Side-chain changes in a nanobody against molluscan LAMTOR5

The nanobody covered a surface formed by the N-terminal helix, one face of the beta sheet and the adjoining loops of late endosomal/lysosomal adaptor and MAPK and MTOR activator 5 (LAMTOR5) from a mollusc. All structures and outcomes described here came from computational prediction, and none was measured in a laboratory.

Target sequence: MEKSLEKHLEETFKIPGVSGIICTDEQGLCLASKGVSNSNCSGSIASVAQQAEHLRKTSNSPSIYIESENGNLLIGRRENITMAIFKSD

Starting nanobody: QVQLQESGGGLVQAGGSLRLSCAASGYIEDFVYVGWYRQAPGKEREFVAAIILGVFIVYADSVKGRFTISRDNAKNTVYLQMNSLKPEDTAVYYCAAQRFSGRRLRHYWGQGTQVTVSS

Residues were numbered sequentially along each chain, without an antibody numbering scheme. All three binding loops of the nanobody (CDR1, CDR2 and CDR3) met the target, as did its framework residues Tyr37 and Phe47. Every change was made in the nanobody, and each mutant was built from and compared with the current lead, initially the starting design.

The first mutant combined Tyr33Lys and Leu105Glu. Tyr33 in CDR1 had rested on target Ile15, while Leu105 in CDR3 lay against target Leu5 and His8, with a backbone hydrogen bond to the histidine. The pair was predicted to weaken binding. The nanobody could no longer be placed reliably, perhaps because charged groups are costly to bury against nonpolar side chains.

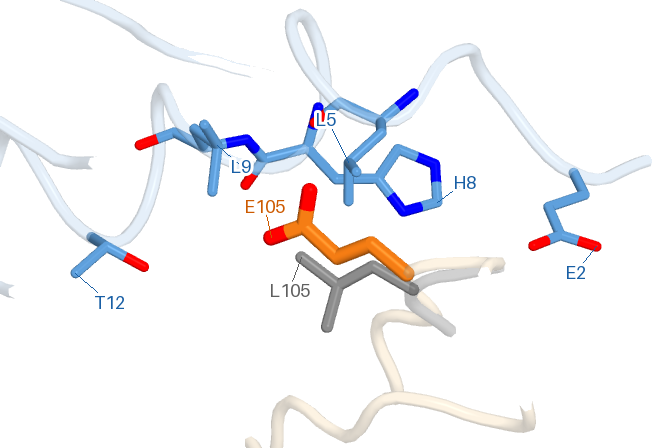
Leu105Glu is overlaid on the starting pose, with the old side chain gray, the new one orange, and target residues including Leu5 and His8 blue. Here and below, any dashes link polar atoms that lie close in one sampled model; the text goes by what most predictions agree on, which may be fewer bonds.

Arg104Leu removed a CDR3 arginine that formed a salt bridge with target Glu2. Predicted binding stayed about the same, and the change was not kept. The leucine only grazed target Lys3, suggesting that the salt bridge contributed little.

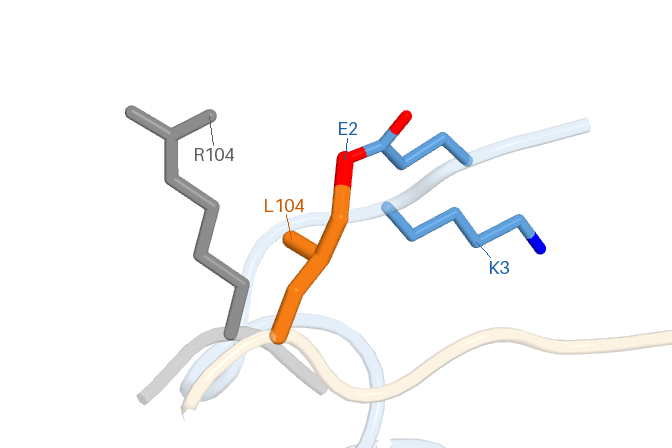
Arg104Leu is shown with target Glu2 and Lys3.

Gly54Gln and Arg103Lys altered a CDR2 glycine that scarcely reached target Arg78 and a CDR3 arginine that paired with target Asp25 and lay on target Leu31. Together they weakened binding in the model, and no dependable arrangement of the complex emerged. Glutamine allows fewer backbone conformations than glycine, and lysine lacks arginine's flat guanidinium group, so either could have been responsible.

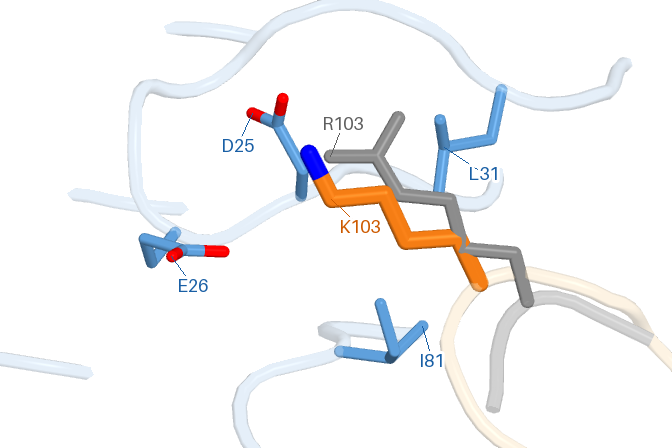
Arg103Lys appears beside target Asp25, Leu31 and Ile81.

Val58Asn replaced a CDR2 valine that sat against target Ile15 and Pro16. Modelled binding was essentially unchanged, so valine stayed. The asparagine hydrogen-bonded to the backbone of target Pro16, which may have offset the lost nonpolar contact.

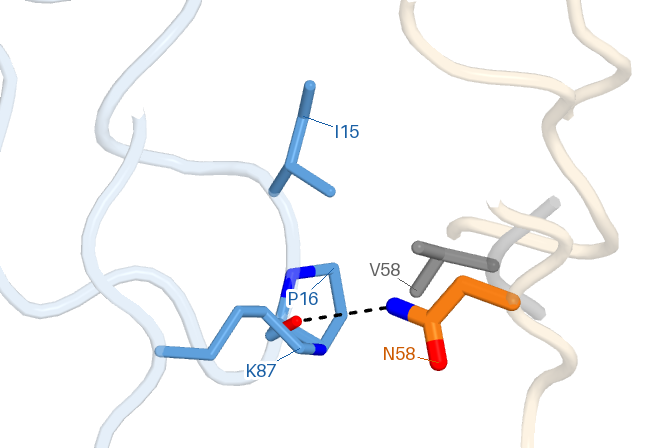
Val58Asn is drawn with target Ile15, Pro16 and Lys87.

Ala50Asn came with Arg106Asp. Ala50 had just brushed target Ile15, and Arg106 made a second salt bridge to target Glu2. This mutant was predicted to bind about as well as the current lead and was set aside. Asn50 remained marginal and Asp106 found no lasting partner, again suggesting that an individual ion pair with target Glu2 was dispensable.

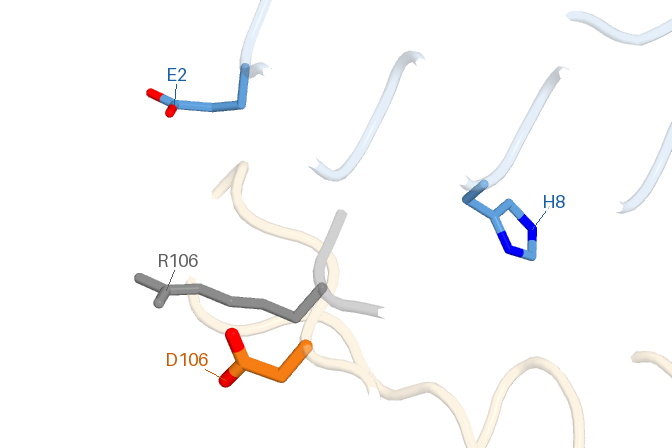
Arg106Asp is shown with target Glu2 and His8.

Phe31Thr shrank a CDR1 residue that made only glancing contact with target Arg78. It had little effect on predicted binding, and the starting design remained the current lead. Threonine was equally peripheral, so the ring had probably added little to the interface.

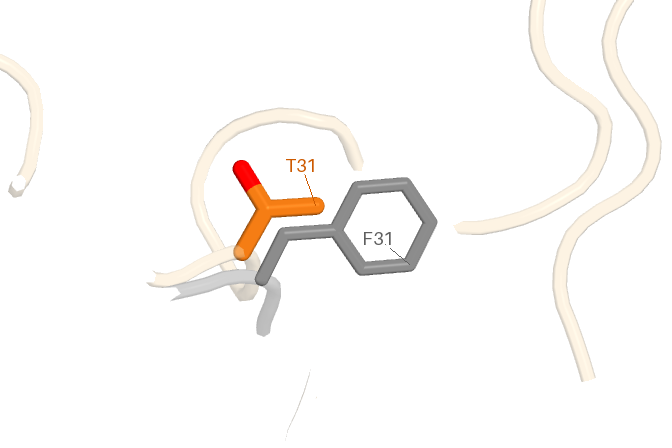
Phe31Thr is shown with no target residue close enough to draw.

Ile52Leu and Phe56Leu were made together in CDR2, where Ile52 touched target Ile15 and Phe56 lay across target Ser63, Tyr65 and Leu74. They were predicted to strengthen binding greatly, and this mutant became the current lead. Leu52 reached target Ile85 as well as Ile15, while Leu56 kept target Tyr65 and Leu74 and exchanged Ser63 for Lys87. Both positions stayed hydrophobic, so the gain probably reflected a better fit to the sheet, although the share of each change was unknown.

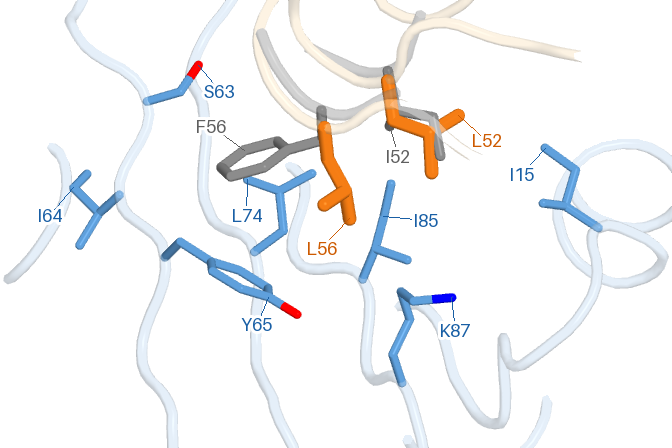
Ile52Leu and Phe56Leu appear among target Ile15, Tyr65, Leu74, Ile85 and Lys87.

The next mutant carried Val32Glu and Arg103Lys. Val32 in CDR1 had nestled against target Arg78 and Met83, and Arg103 still engaged target Asp25 and Leu31. Predicted binding fell sharply, leaving no reliable model of the complex. A carboxylate may have been unwelcome beside the methionine despite the nearby arginine, but Arg103Lys had also featured in an earlier loss.

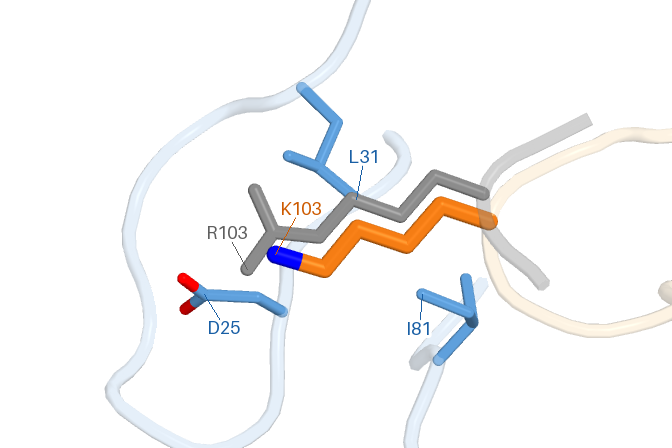
Arg103Lys is drawn near target Asp25, Leu31 and Ile81.

Leu52Ile and Arg104Lys changed the leucine spanning target Ile15 and Ile85 and the arginine paired with target Glu2. The combination was predicted to weaken binding. Lys104 preserved the salt bridge, whereas Ile52 lost target Ile15 and the binder's Leu56 lost target Tyr65. Since position 104 had earlier tolerated leucine, the different branching at position 52 seemed the likelier cause.

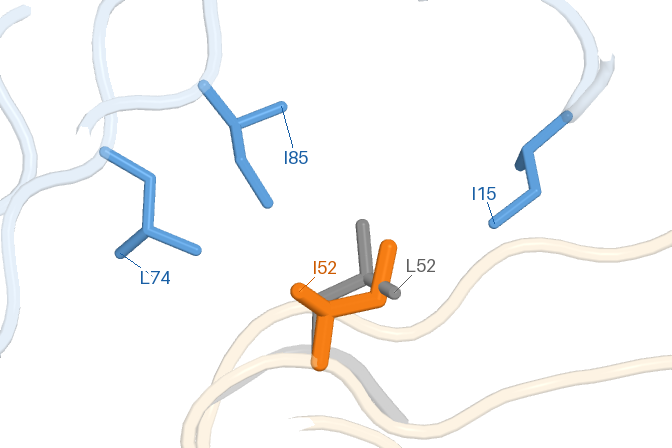
Leu52Ile is shown against target Ile15, Leu74 and Ile85.

Val58Glu was paired with Phe100Ser. Val58 had covered target Ile15 and Pro16, and Phe100 in CDR3 leaned on target Glu79 and Ile81. The model indicated weaker binding. Glu58 formed a salt bridge with target Lys87 and Ser100 hydrogen-bonded to the backbone of target Arg78, but these polar contacts apparently did not repay the loss of hydrophobic surface.

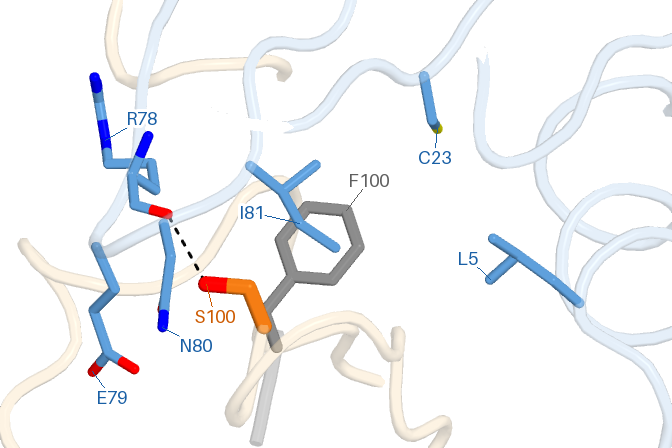
Phe100Ser appears with target Cys23, Arg78, Glu79 and Ile81.

Leu105Phe and Arg106Asn replaced the leucine on target Leu5 and His8 and an arginine with no persistent contact in the current lead. Binding was predicted to weaken. Phe105 additionally reached target Met83 and Asn106 stayed free, but the binder's Arg103 left target Asp25 and Leu31. The larger ring may have displaced the neighboring part of CDR3.

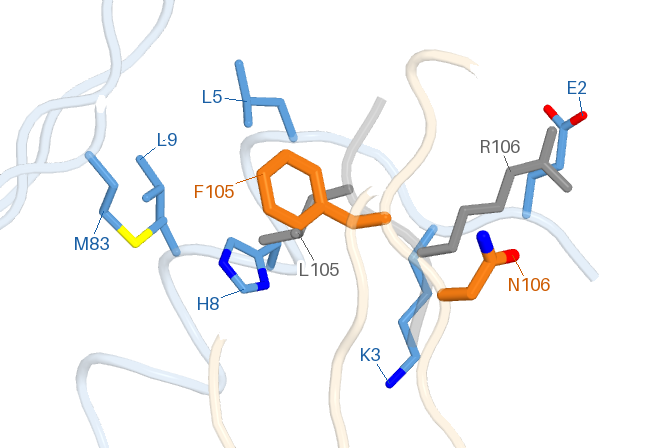
Leu105Phe and Arg106Asn are drawn with target Glu2, Leu5, His8 and Met83.

Asp30His and Leu105Tyr changed the same leucine along with a CDR1 aspartate that hydrogen-bonded to target Asn60. This pair also weakened predicted binding. Tyr105 added contact with target Met83 and a hydrogen bond to target Thr12, while His30 hardly met the target. The missing bond at position 30 or crowding at position 105 could have outweighed these additions.

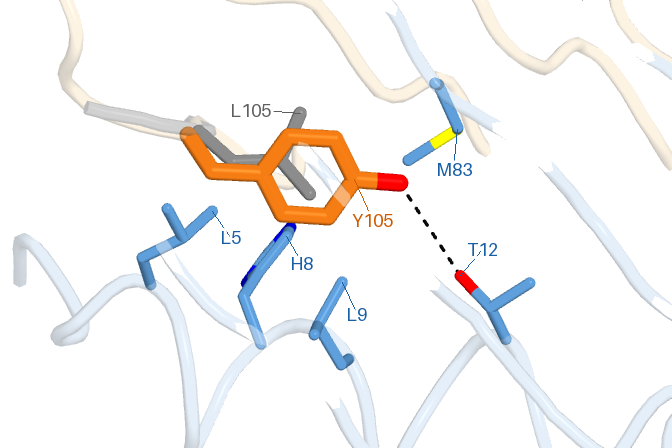
Leu105Tyr is shown among target Leu5, His8, Thr12 and Met83.

Leu105Ile, made alone, altered the shape of the side chain on target Leu5 and His8 without altering its size. It was predicted to weaken binding. Isoleucine kept target His8 but shifted to target Lys3, forming a hydrogen bond between the backbones, and the binder's Gln98 traded its bond to target Thr12 for one to target His8. Branching nearer the backbone probably seated the loop less well.

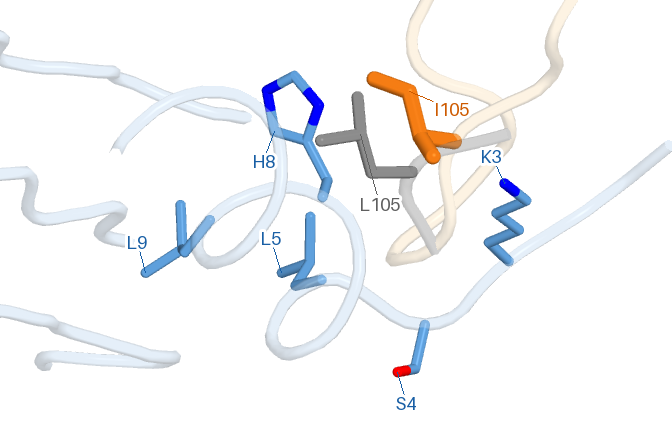
Leu105Ile appears beside target Lys3, Leu5 and His8.

Val58Tyr and Phe100Arg replaced the valine on target Ile15 and Pro16 and the phenylalanine on target Glu79 and Ile81. A large loss of binding was predicted, with no trustworthy placement of the nanobody. Tyrosine may have been too bulky for its site, or arginine too polar to lie on the target's isoleucine.

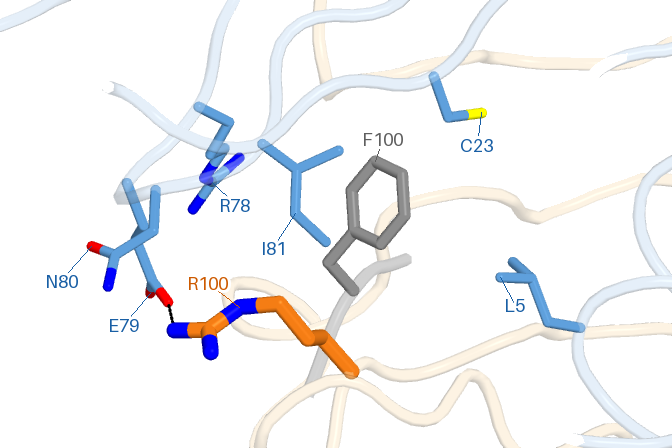
Phe100Arg is drawn with target Cys23, Arg78, Glu79 and Ile81.

Leu105Trp put the largest aromatic side chain where leucine met target Leu5 and His8. Computed binding weakened. Tryptophan kept both contacts and reached target Met83, but the binder's Arg103 lost target Asp25 and Leu31, as it had with phenylalanine. This single change supported the inference that extra bulk here gained local contact at the expense of the rest of the loop.

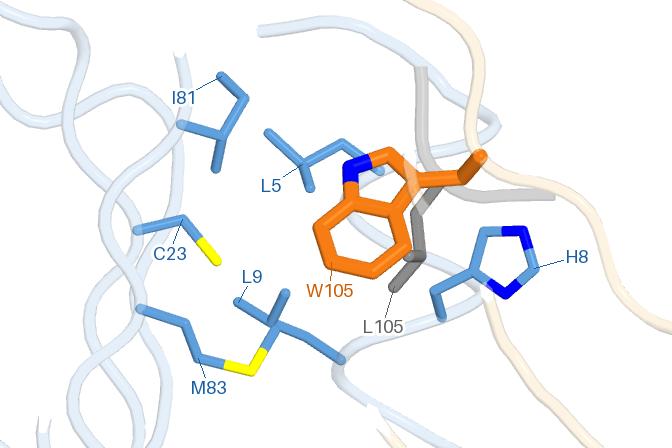
Leu105Trp is shown with target Leu5, His8, Ile81 and Met83.

Val58Tyr was then combined with Gly102Tyr, changing the valine on target Ile15 and Pro16 and a CDR3 glycine that skimmed target Glu79 and Ile81. The mutant was predicted to bind far more weakly and gave no convincing bound structure. Two large losses with Tyr58 cast suspicion on it, although replacing the glycine could also have distorted CDR3.

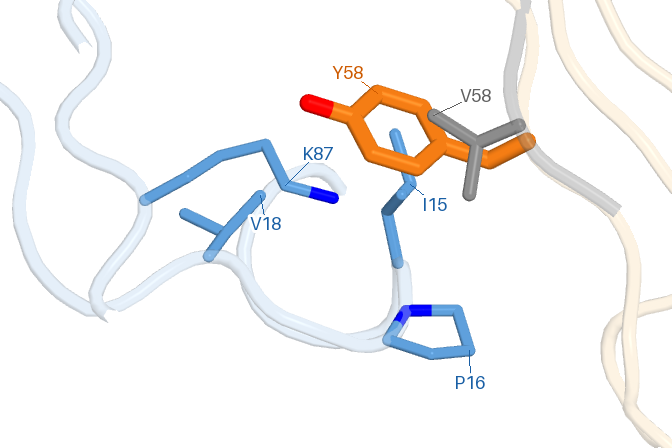
Val58Tyr appears near target Ile15, Pro16, Val18 and Lys87.

Leu53Asp changed a CDR2 residue that lay on target Leu74 and Gly76 while its backbone hydrogen-bonded to target Ser63 and Arg78. This change alone was predicted to weaken binding severely. The complex could not be modelled with confidence, most likely because a short, charged side chain was a poor cover for this nonpolar patch of the sheet.

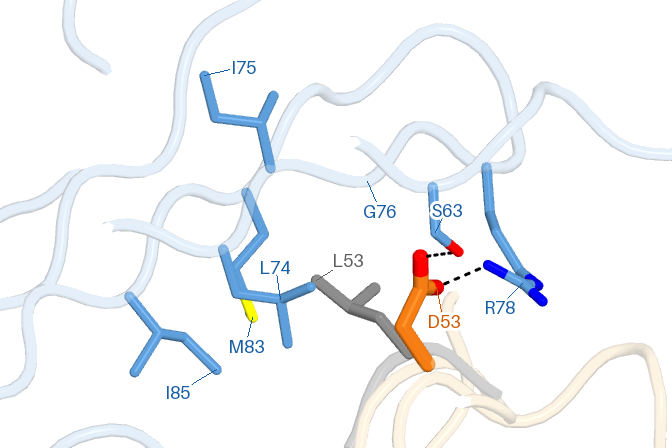
Leu53Asp is drawn among target Ser63, Leu74, Gly76 and Arg78.

Ile57Pro and His107Leu altered a CDR2 residue without a stable target contact and a CDR3 histidine resting on target Glu11. The pair was predicted to strengthen binding, and both changes joined Leu52 and Leu56 in the current lead. Pro57 still had no steady partner and Leu107 still lay on target Glu11, so the contacts did not explain the gain. Proline may have stiffened the backbone, or leucine may have better suited the glutamate's aliphatic stem.

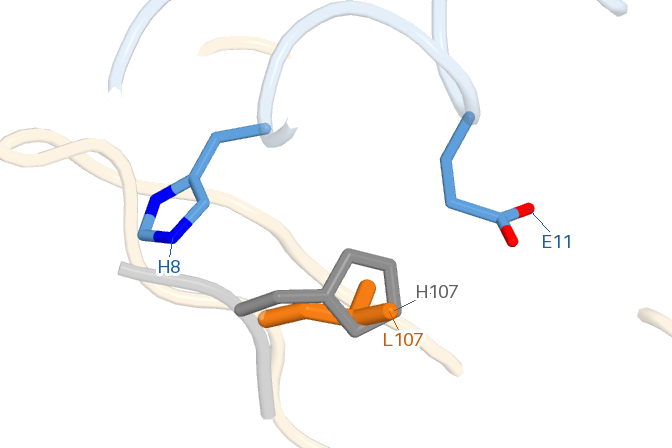
His107Leu is shown beside target His8 and Glu11.

Tyr33Leu exchanged the CDR1 ring lying on target Ile15 for a smaller aliphatic group. Predicted binding strengthened, and the change was kept. Leu33 held the same contact, and the binder's Arg104 gained one with target His8. Leucine plausibly fitted the nonpolar site more easily, with no hydroxyl to accommodate.

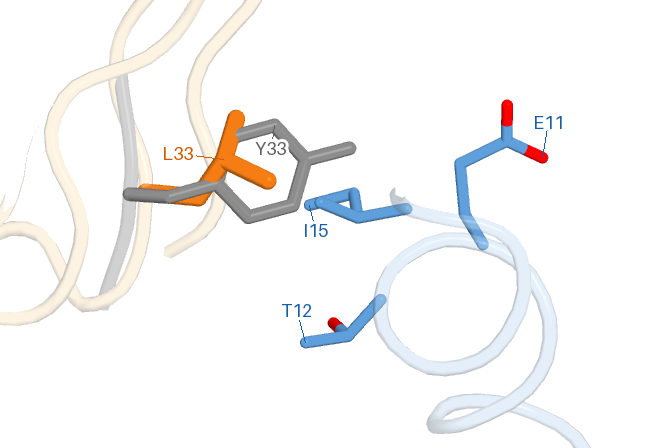
Tyr33Leu appears with target Glu11, Thr12 and Ile15.

This mutant was the best design of the series. It carried Tyr33Leu, Ile52Leu, Phe56Leu, Ile57Pro and His107Leu, had a confidently modelled interface, and was predicted to bind far more strongly than the starting nanobody.

Final sequence: QVQLQESGGGLVQAGGSLRLSCAASGYIEDFVLVGWYRQAPGKEREFVAAILLGVLPVYADSVKGRFTISRDNAKNTVYLQMNSLKPEDTAVYYCAAQRFSGRRLRLYWGQGTQVTVSS

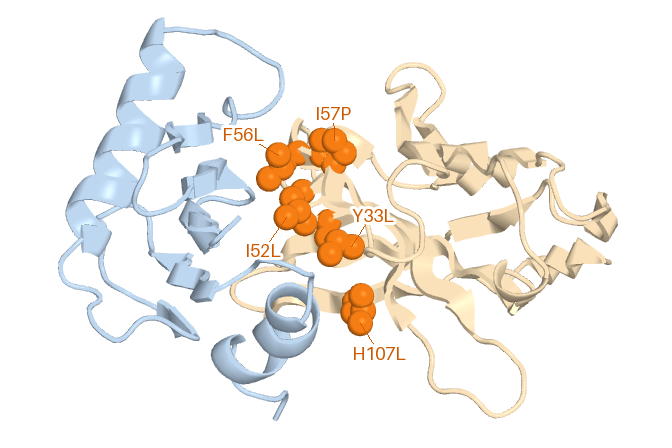
The whole final complex is shown with the target pale blue, the binder pale orange, and the side chains that differ from the start as orange spheres.

Against this target, the predictions favored medium-sized aliphatic side chains on the nonpolar surface around target Ile15 and Leu74. In the binder, that meant leucine at positions 33 and 53 and the leucine pair at 52 and 56. Along the target's helix, binder position 105 preferred leucine to both its isomer and larger rings, and Leu107 was favored in combination with Pro57. The binder's Val32, Phe100 and Arg103 seemed worth keeping, though they were changed only in double mutants. Position 58 accepted valine or asparagine, while positions 31, 50, 104 and 106 tolerated the substitutions made in the starting design.

The predictions disfavored charge at hydrophobic contacts, most clearly at binder position 53, and added bulk at 105 and probably 58. A new salt bridge or hydrogen bond was no assurance of stronger predicted binding, which appeared to depend more on nonpolar side chains of a suitable size and shape.